# Nanobody mutations against an Actinomycetes universal stress protein

The target was a universal stress protein family protein from Actinomycetes.

Target sequence: MTVVIGYFGGPEGKAALHHGAMEAQNHGQRLVVVDATPTTGSDSDALRQLDHGGIEYQLHEARLPDPAENVLQAAQEHSASLIVIGLRHRSPVGKLLLGSHAQRVLLEADVPVLAVKSPPSATTG

Starting nanobody, numbered sequentially along the chain: QVQLVESVGGLVQPGDSLRLSCAASGPTFGYNVWAWFRQVPGKEREFVSHINRDGETDYADSVEGRFTISRDSAKRTVYLQMNTLAPEDTAAYYCAALRFIDTPDGILLLGVSWGQGTLVTVSS

Structure prediction before any mutation:
Amino acid sequence: MTVVIGYFGGPEGKAALHHGAMEAQNHGQRLVVVDATPTTGSDSDALRQLDHGGIEYQLHEARLPDPAENVLQAAQEHSASLIVIGLRHRSPVGKLLLGSHAQRVLLEADVPVLAVKSPPSATTG
Amino acid sequence: QVQLVESVGGLVQPGDSLRLSCAASGPTFGYNVWAWFRQVPGKEREFVSHINRDGETDYADSVEGRFTISRDSAKRTVYLQMNTLAPEDTAAYYCAALRFIDTPDGILLLGVSWGQGTLVTVSS
């Protein structure tokens, strides 16, 4: 079984990488990562942390202009059992529906989607 | 899975109001967000409004101030009050219910149920 992580960057994206990797590791699943950030390479340190932690994963090549579409395509291509994405909003879950890449993944996925919150920041409420 | 049925839409004039309803039947456990979406032919379905179990709401910028979502849990019905309608509001309107589980790490979305849609036409 395969876990697909949609990495859109930011603290929430890093939380999705961590939780998705732990989910796959704990259940002996394959891990596929879609780097859907607008500037490839600017967040490569997050992916290198997976490499340095000994986490095996496959990097899916983003071939489509829409980041959410790349995540959905990867999930279909790899027969994913779970998609993991970051939750940009810290407010009620309904705000996930407000015009984001997360919204499109949530509404169009054929498999369960885990939307991971970033850890609470000591400086933000 | 919950079944959703929208009320009959209609043909109205600019400036008119119209109220849509969405009746739910079947199992409702785990459905925590109800929403309205709309779709103009040839375009992607777009978000209009949502309401959660706690009564919290939000709206797309294009409808905020004109549309109001509400919910009657005893009747298992979600409403969309549409005021000051304009030709750009012409669309098929869809009700949706989101089934999810809160987790310590976030939200696990298990699925989305959609109504069949109802046409609202605002004459030009």

All structures and binding effects described here were predicted by computation, and none was measured.

Step 1. G106W + L110V changed CDR3 of the starting design, which served as the incumbent. G106 had grazed target A115, V116 and K117, and L110 had rested on target P112. Predicted affinity was flat, and the incumbent stayed. W106 packed against target L114, while V110 found no stable partner. Binder D102 gained a salt bridge to target K117, and binder T103 and P104 gained backbone hydrogen bonds to target K117 and R90, respectively. Binder D105 lost target H19, so gains and losses may have cancelled.

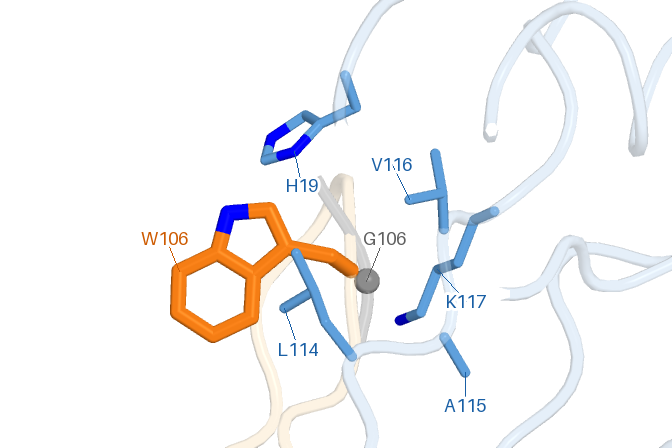
G106W near target H19 and L114 to K117, with the old side chain gray, the new one orange and target residues blue. Here and below, any dashes link polar atoms that lie close in one sampled model; some don't hold up in repeat predictions, and the text doesn't count them.

Step 2. A35G + E56L + G106Y + L109P spanned all three CDRs. A35 had brushed target L97, E56 had lain against target P92, and G106 had grazed target A115 to K117. L109 had packed against target L106 and paired backbones with target V113. Benchmarked against the incumbent, the variant ranked far lower for predicted binding. No reliable pose emerged. L109P was a plausible cause, since proline lacks the amide hydrogen used in strand pairing.

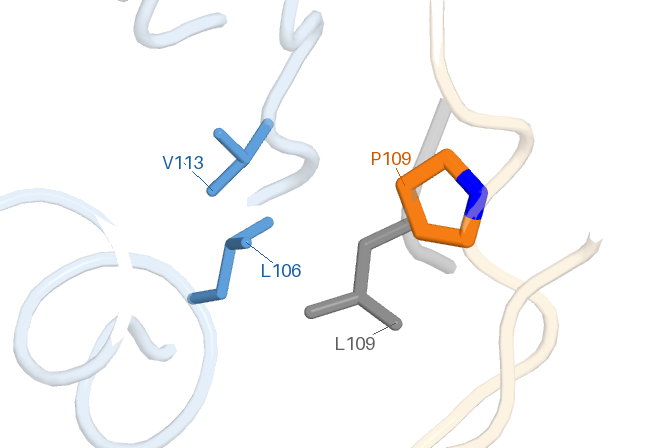
L109P beside target L106 and V113.

Step 3. F100K + L108F altered two hydrophobic CDR3 residues, which had contacted target V93 and L114, respectively. The computed binding outlook was negative. The pose shifted: F108 spread across target L82, V113 and L114, and binder R45 gained a backbone hydrogen bond to target Q103, but K100 held no lasting contact. Lysine probably suited the nonpolar V93 poorly, and the bulkier F108 may have displaced the loop.

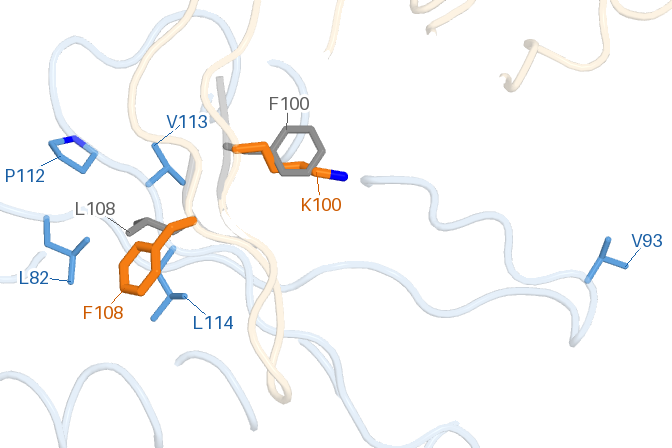
L108F and F100K with target L82, V93 and P112 to L114.

Step 4. F100D + D105E + G106P + I107W lay within CDR3. F100 and I107 had shared target V93, and G106 had skirted target A115 to K117. D105 had hydrogen-bonded to and packed against target H19, while the backbones of D105 and I107 had paired with target K117 and A115. The predicted change in binding was a large decrease. The variant could not be placed with confidence. A charge beside target V93, a proline within the paired segment or crowding by tryptophan could each have contributed.

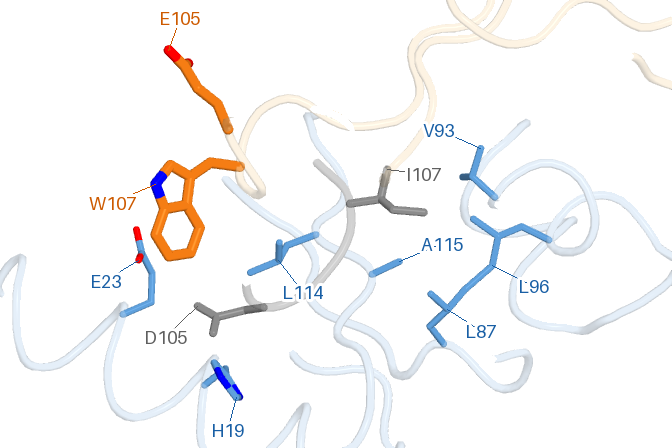
I107W and D105E, laid onto the earlier design's pose, near target H19, L87, V93, L96 and A115.

Step 5. V33S + H50N + N52Y + L108E involved every CDR. V33 and N52 had lightly touched target V93 and P92, H50 had sat against target G94, and L108 had covered target L114. Predicted affinity was sharply down. The modelled complex was too uncertain to yield contacts. Placing a carboxylate against the nonpolar L114 was likely costly, although the other mutations could also have disturbed the fit around target P92 to G94.

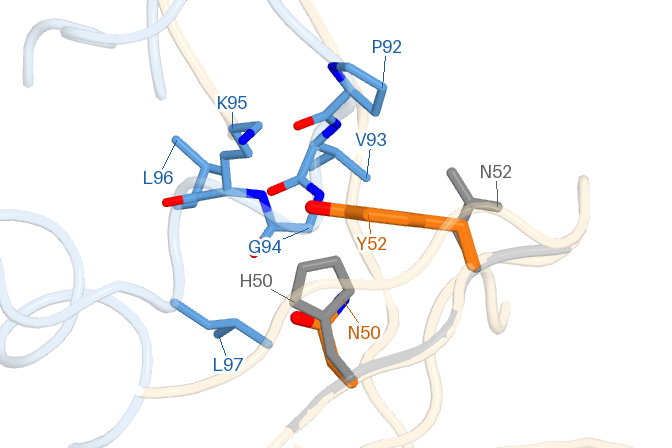
N52Y and H50N, laid onto the earlier design's pose, beside target P92 to L97.

Step 6. G106Y + L110H replaced the glycine that had grazed target A115 to K117 and the leucine on target P112. Set against the incumbent, the variant ranked higher for predicted binding and replaced it. Y106 packed against target L114, and H110 only brushed target P112. As in step 1, binder D102, T103 and P104 engaged target K117 and R90, while D105 left target H19. An aromatic ring at 106 probably supplied packing that glycine could not, but the contacts did not clearly explain why this pair outperformed G106W + L110V.

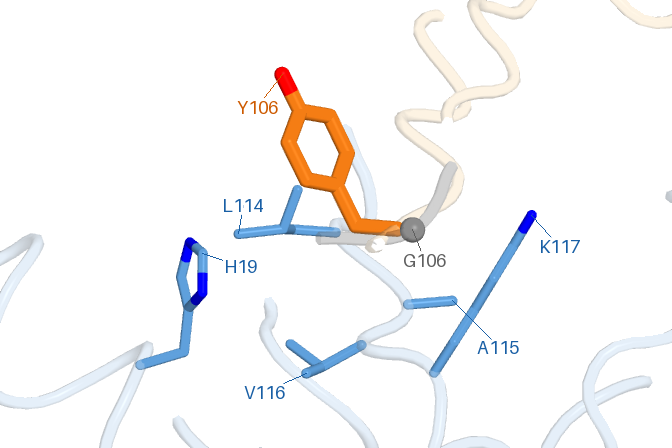
G106Y near target H19 and L114 to K117.

Step 7. T103V + I107V were made in the new incumbent. T103 had formed a backbone hydrogen bond to target K117, and I107 had packed among target L87, V93 and K117 while pairing with A115. The modelled outlook for binding was unfavorable. The backbone bonds persisted, and V107 exchanged target K117 for L96. Binder L98 and V112 lost their hold on target L97 and L107, respectively. The shorter valine at 107 may have seated the loop differently, loosening contacts farther away.

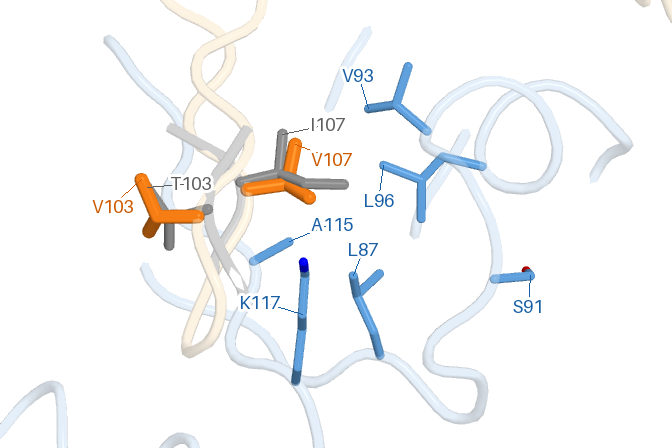
I107V and T103V with target L87, V93, L96, A115 and K117.

Step 8. W34M + D105Y + I107L + H110E combined one CDR1 mutation with three in CDR3. W34 had lacked a stable target contact, D105 had paired with target K117, I107 had nestled among target L87, V93 and K117, and H110 had brushed target P112. The computation gave a decrease in binding. Backbone pairing survived, but L107 no longer packed against target K117, and neither M34 nor E110 engaged the target. The binder L98 and V112 contacts vanished as in step 7, suggesting sensitivity to side-chain shape at 107.

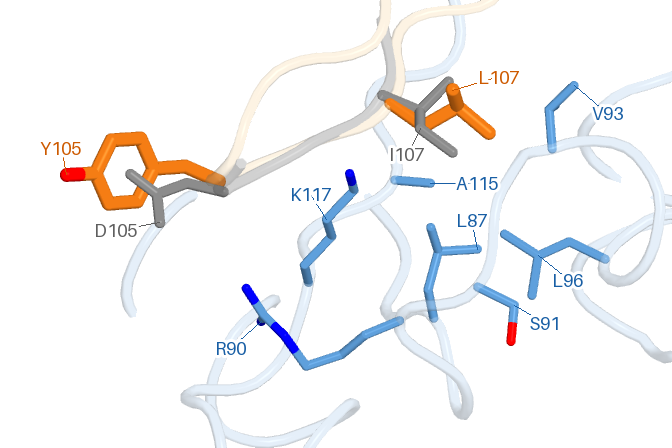
I107L and D105Y with target L87, R90, V93, A115 and K117.

Step 9. D102V + T103R + D105Y + I107H affected the CDR3 segment around target K117. That lysine had formed a salt bridge with D102, backbone bonds with T103 and D105, and packing with I107. Affinity was predicted to fall steeply. V102 gave up the salt bridge, and H107 contacted target L96 and K117 but left L87 and V93. Binder F37 lost target L97, and binder P104 lost target R90. Removing acids and adding arginine near a lysine was probably unfavorable, as was a polar ring in a hydrophobic site.

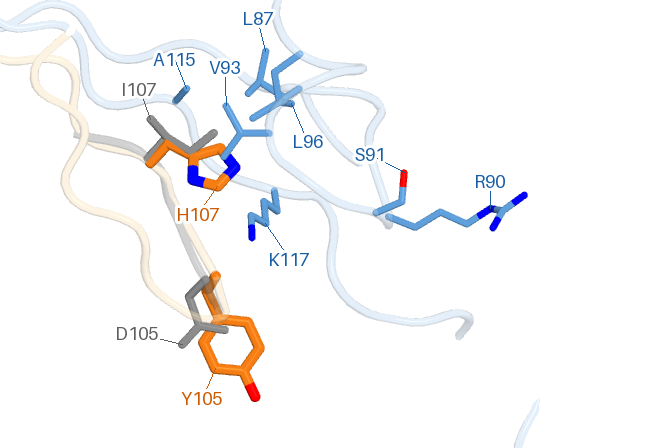
I107H and D105Y with target L87, R90, V93, L96 and K117.

Step 10. Y59W + L108G changed a CDR2 residue with no persistent target contact and the CDR3 leucine covering target L114. Compared with the incumbent, the variant ranked much lower for predicted binding. W59 just reached target L98, G108 only skimmed target V113, and binder V112 lost target L107. Glycine removed the packing against L114 and probably made the paired strand more flexible, which seemed the likelier explanation.

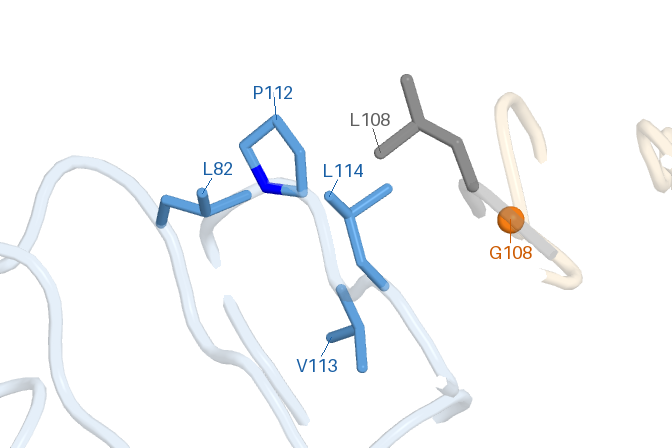
L108G near target L82 and P112 to L114.

Step 11. D102N + D105W + Y106L + H110I all fell in CDR3. D102 and D105 had bound target K117 through charge and backbone, respectively, while Y106 had covered target L114 and H110 had grazed target P112. The predicted binding outlook was strongly negative. No dependable pose was obtained. Neutralizing position 102 and removing the ring at 106 were plausible liabilities, but their effects could not be separated from the others.

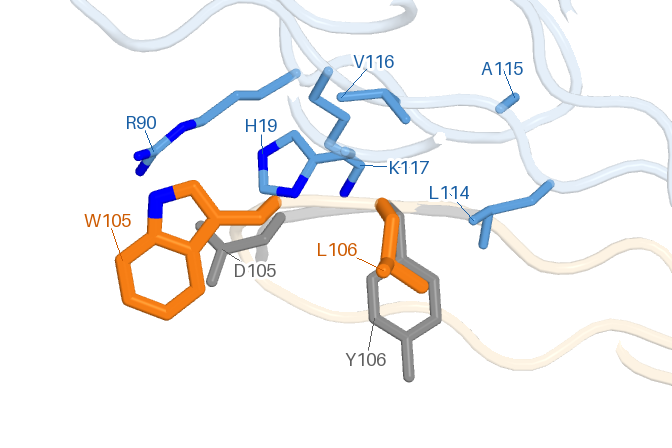
Y106L and D105W near target H19, R90 and L114 to K117.

Step 12. Y59V + L98F replaced the CDR2 tyrosine, which had no settled target partner, and the CDR3 leucine against target L97. The modelled change in binding was a decrease. V59 remained unengaged, F98 reached both target L97 and L107, and binder Y106 gained target H19. However, binder V112 lost target L107. The larger ring may have displaced a neighbor instead of filling empty space, though the contacts left the decline largely unexplained.

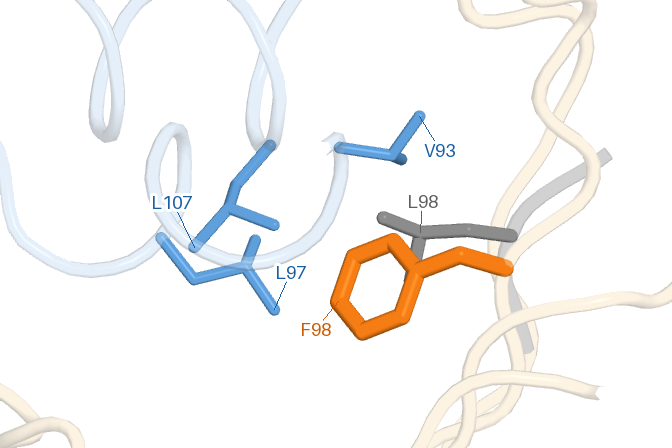
L98F with target V93, L97 and L107.

Step 13. E56S + F100I + D105E + G111V involved CDR2 and CDR3. In the incumbent, E56 and G111 had made no consistent target contact, F100 had packed against target V93, and D105 had paired with target K117. Predicted affinity was up, and the variant became the incumbent. I100 and E105 preserved their predecessors' contacts, S56 stayed free, and V111 packed against target L107. Binder Y106 gained target H19, and H110 settled against target V111 and P112. The salt bridge from binder E44 to target R104 disappeared, as did the packing of binder L98 and I107 against target L97 and V93. The added nonpolar contact at 111 may have helped, but no mutation was tested alone.

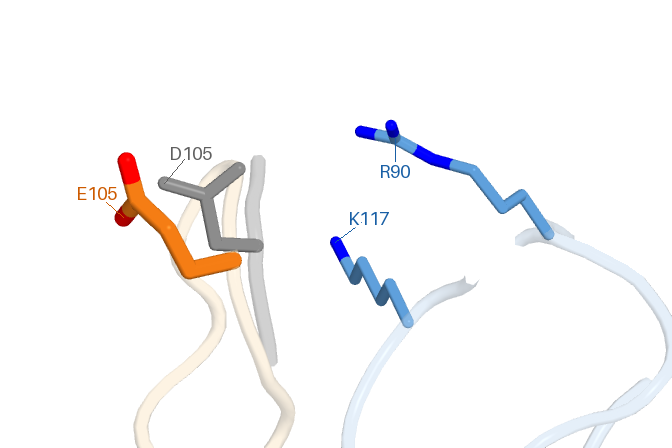
D105E near target R90 and K117.

Step 14. Y106D + L108I changed two residues that had shared target L114, with Y106 also touching target H19. Benchmarked against the new incumbent, the variant ranked far lower for predicted binding. Both replacements still contacted L114, but position 106 lost H19, and binder V111 lost target L107. A short, charged aspartate was probably a poor substitute for a broad ring on this surface, and isoleucine's branching may have added to the cost.

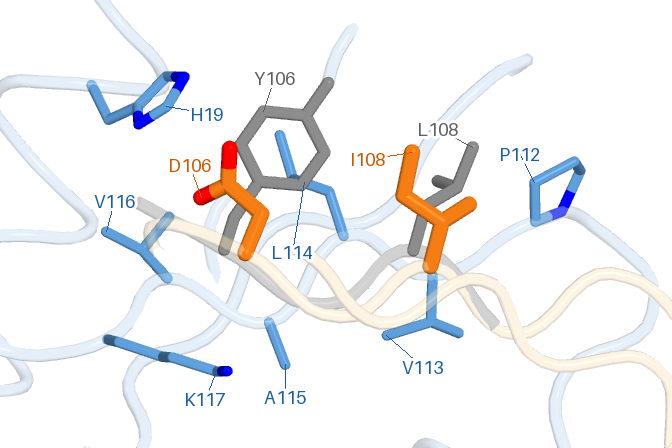
Y106D and L108I near target H19 and P112 to K117.

Step 15. I100T + E105P replaced the isoleucine against target V93 and the glutamate whose backbone paired with target K117. The computed outlook for binding was very poor. T100 barely reached V93, while P105 kept a backbone bond to K117 and touched target H19. Binder R45, Y106 and L108 gained packing against target L107, V116 and P112, respectively. However, binder D102 left target V93, and T103 and P104 lost their backbone bonds to the target. Proline may have reshaped this turn, and threonine offered less nonpolar surface.

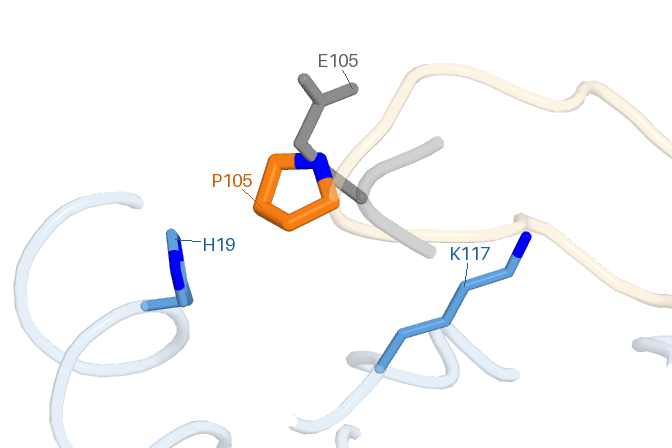
E105P beside target H19 and K117.

Step 16. D58V + I100L + T103D + P104W touched CDR2 and CDR3. D58 had skimmed target P92 and G94, I100 had contacted target V93, and T103 and P104 had made backbone hydrogen bonds to target K117 and R90. The predicted change in binding was a marked decrease. The binder's position could not be established reliably. Exchanging a constraining proline for a bulky tryptophan might have disrupted the turn, but no contacts were available to confirm this.

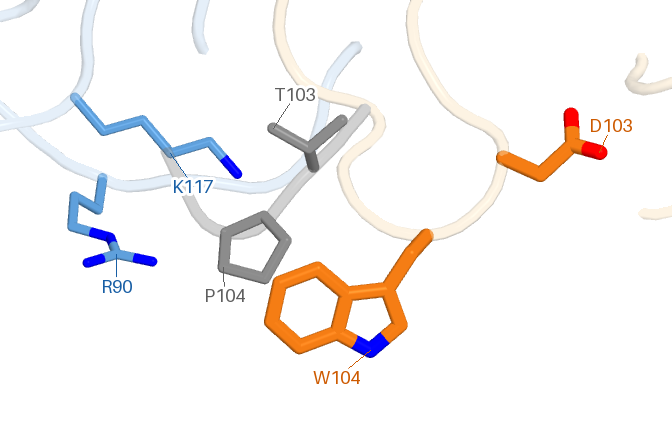
P104W and T103D, laid onto the earlier design's pose, near target R90 and K117.

Step 17. Y106V + H110L replaced the tyrosine spanning target H19 and L114 and the histidine against target V111 and P112. Computed affinity was far down. V106 contacted target L114 and V116 but not H19, and L110 retained only target P112. Binder I107 gained target L87, whereas binder V111 lost target L107. Both replacements were hydrophobic, which suggested that reach and shape mattered more here than hydrophobicity alone.

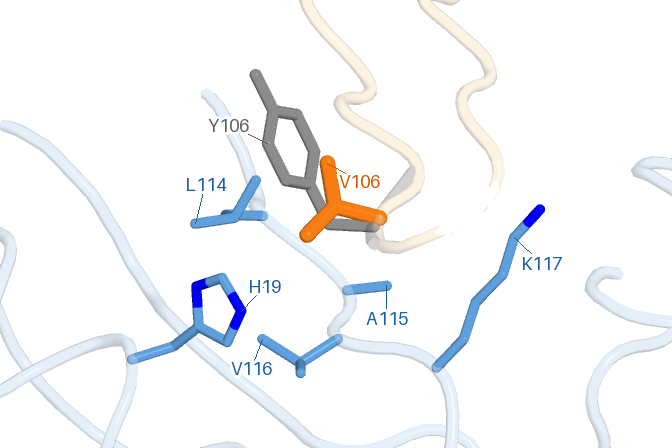
Y106V near target H19 and L114 to K117.

Step 18. Y106E + L108I again changed the pair on target L114, including the ring against target H19. Relative to the incumbent, the variant ranked lower for predicted binding. Both residues kept L114, and E106 hydrogen-bonded to H19. Binder E44 regained its salt bridge to target R104, while binder P104 lost target R90. The predicted loss was smaller than in step 14, which differed only at 106. Glutamate therefore outperformed aspartate in this background, probably because its extra length reached H19.

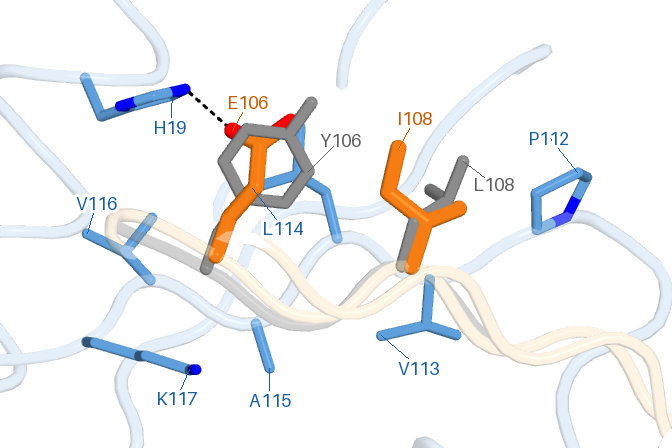
Y106E and L108I near target H19 and P112 to K117.

The best design overall was the step 13 variant, carrying E56S + F100I + D105E + G106Y + L110H + G111V. It ranked above the starting design for predicted binding, and its interface was modelled with moderate confidence.

Final sequence: QVQLVESVGGLVQPGDSLRLSCAASGPTFGYNVWAWFRQVPGKEREFVSHINRDGSTDYADSVEGRFTISRDSAKRTVYLQMNTLAPEDTAAYYCAALRIIDTPEYILLHVVSWGQGTLVTVSS

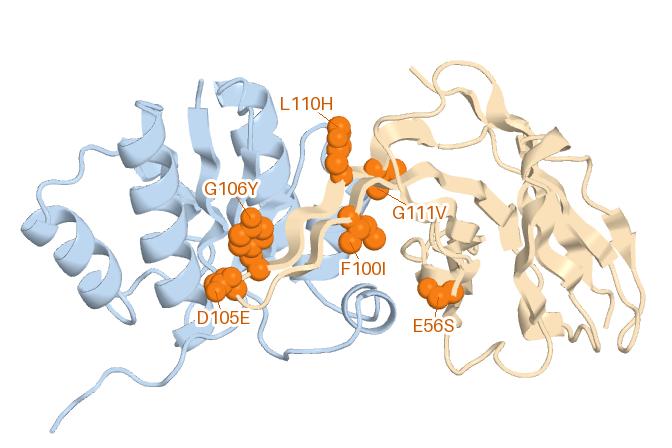
The final complex, with the target pale blue, the binder pale orange and side chains that differ from the start as orange spheres.

The predictions favored a CDR3 lying along the target's strand, with the backbones of binder residues 105, 107 and 109 bonded to target K117, A115 and V113. Preferred side chains were tyrosine at 106 for target H19 and L114, isoleucine at 107 for target L96 and K117, and leucines at 108 and 109 for target L114 and L106. Histidine at 110 suited target V111 and P112, and valine at 111 suited target L107.

Just before this strand, the models favored a sizable nonpolar residue at 100 against target V93, an acid at 102 for target K117, and the T103 and P104 turn bonded to target K117 and R90. Aromatic framework residues F37, F47 and W114 covered the patch formed by target G94, L97 and L107. Binder E44 remained near the like-charged target D66, a possible liability that went untested.

The predictions disfavored proline at 105, 106 or 109, charged or polar residues at 100, smaller residues in place of Y106, loss of the acid at 102, and every replacement tried for I107 and L108. Because mutations always came in combinations, these position-level preferences remained inferences.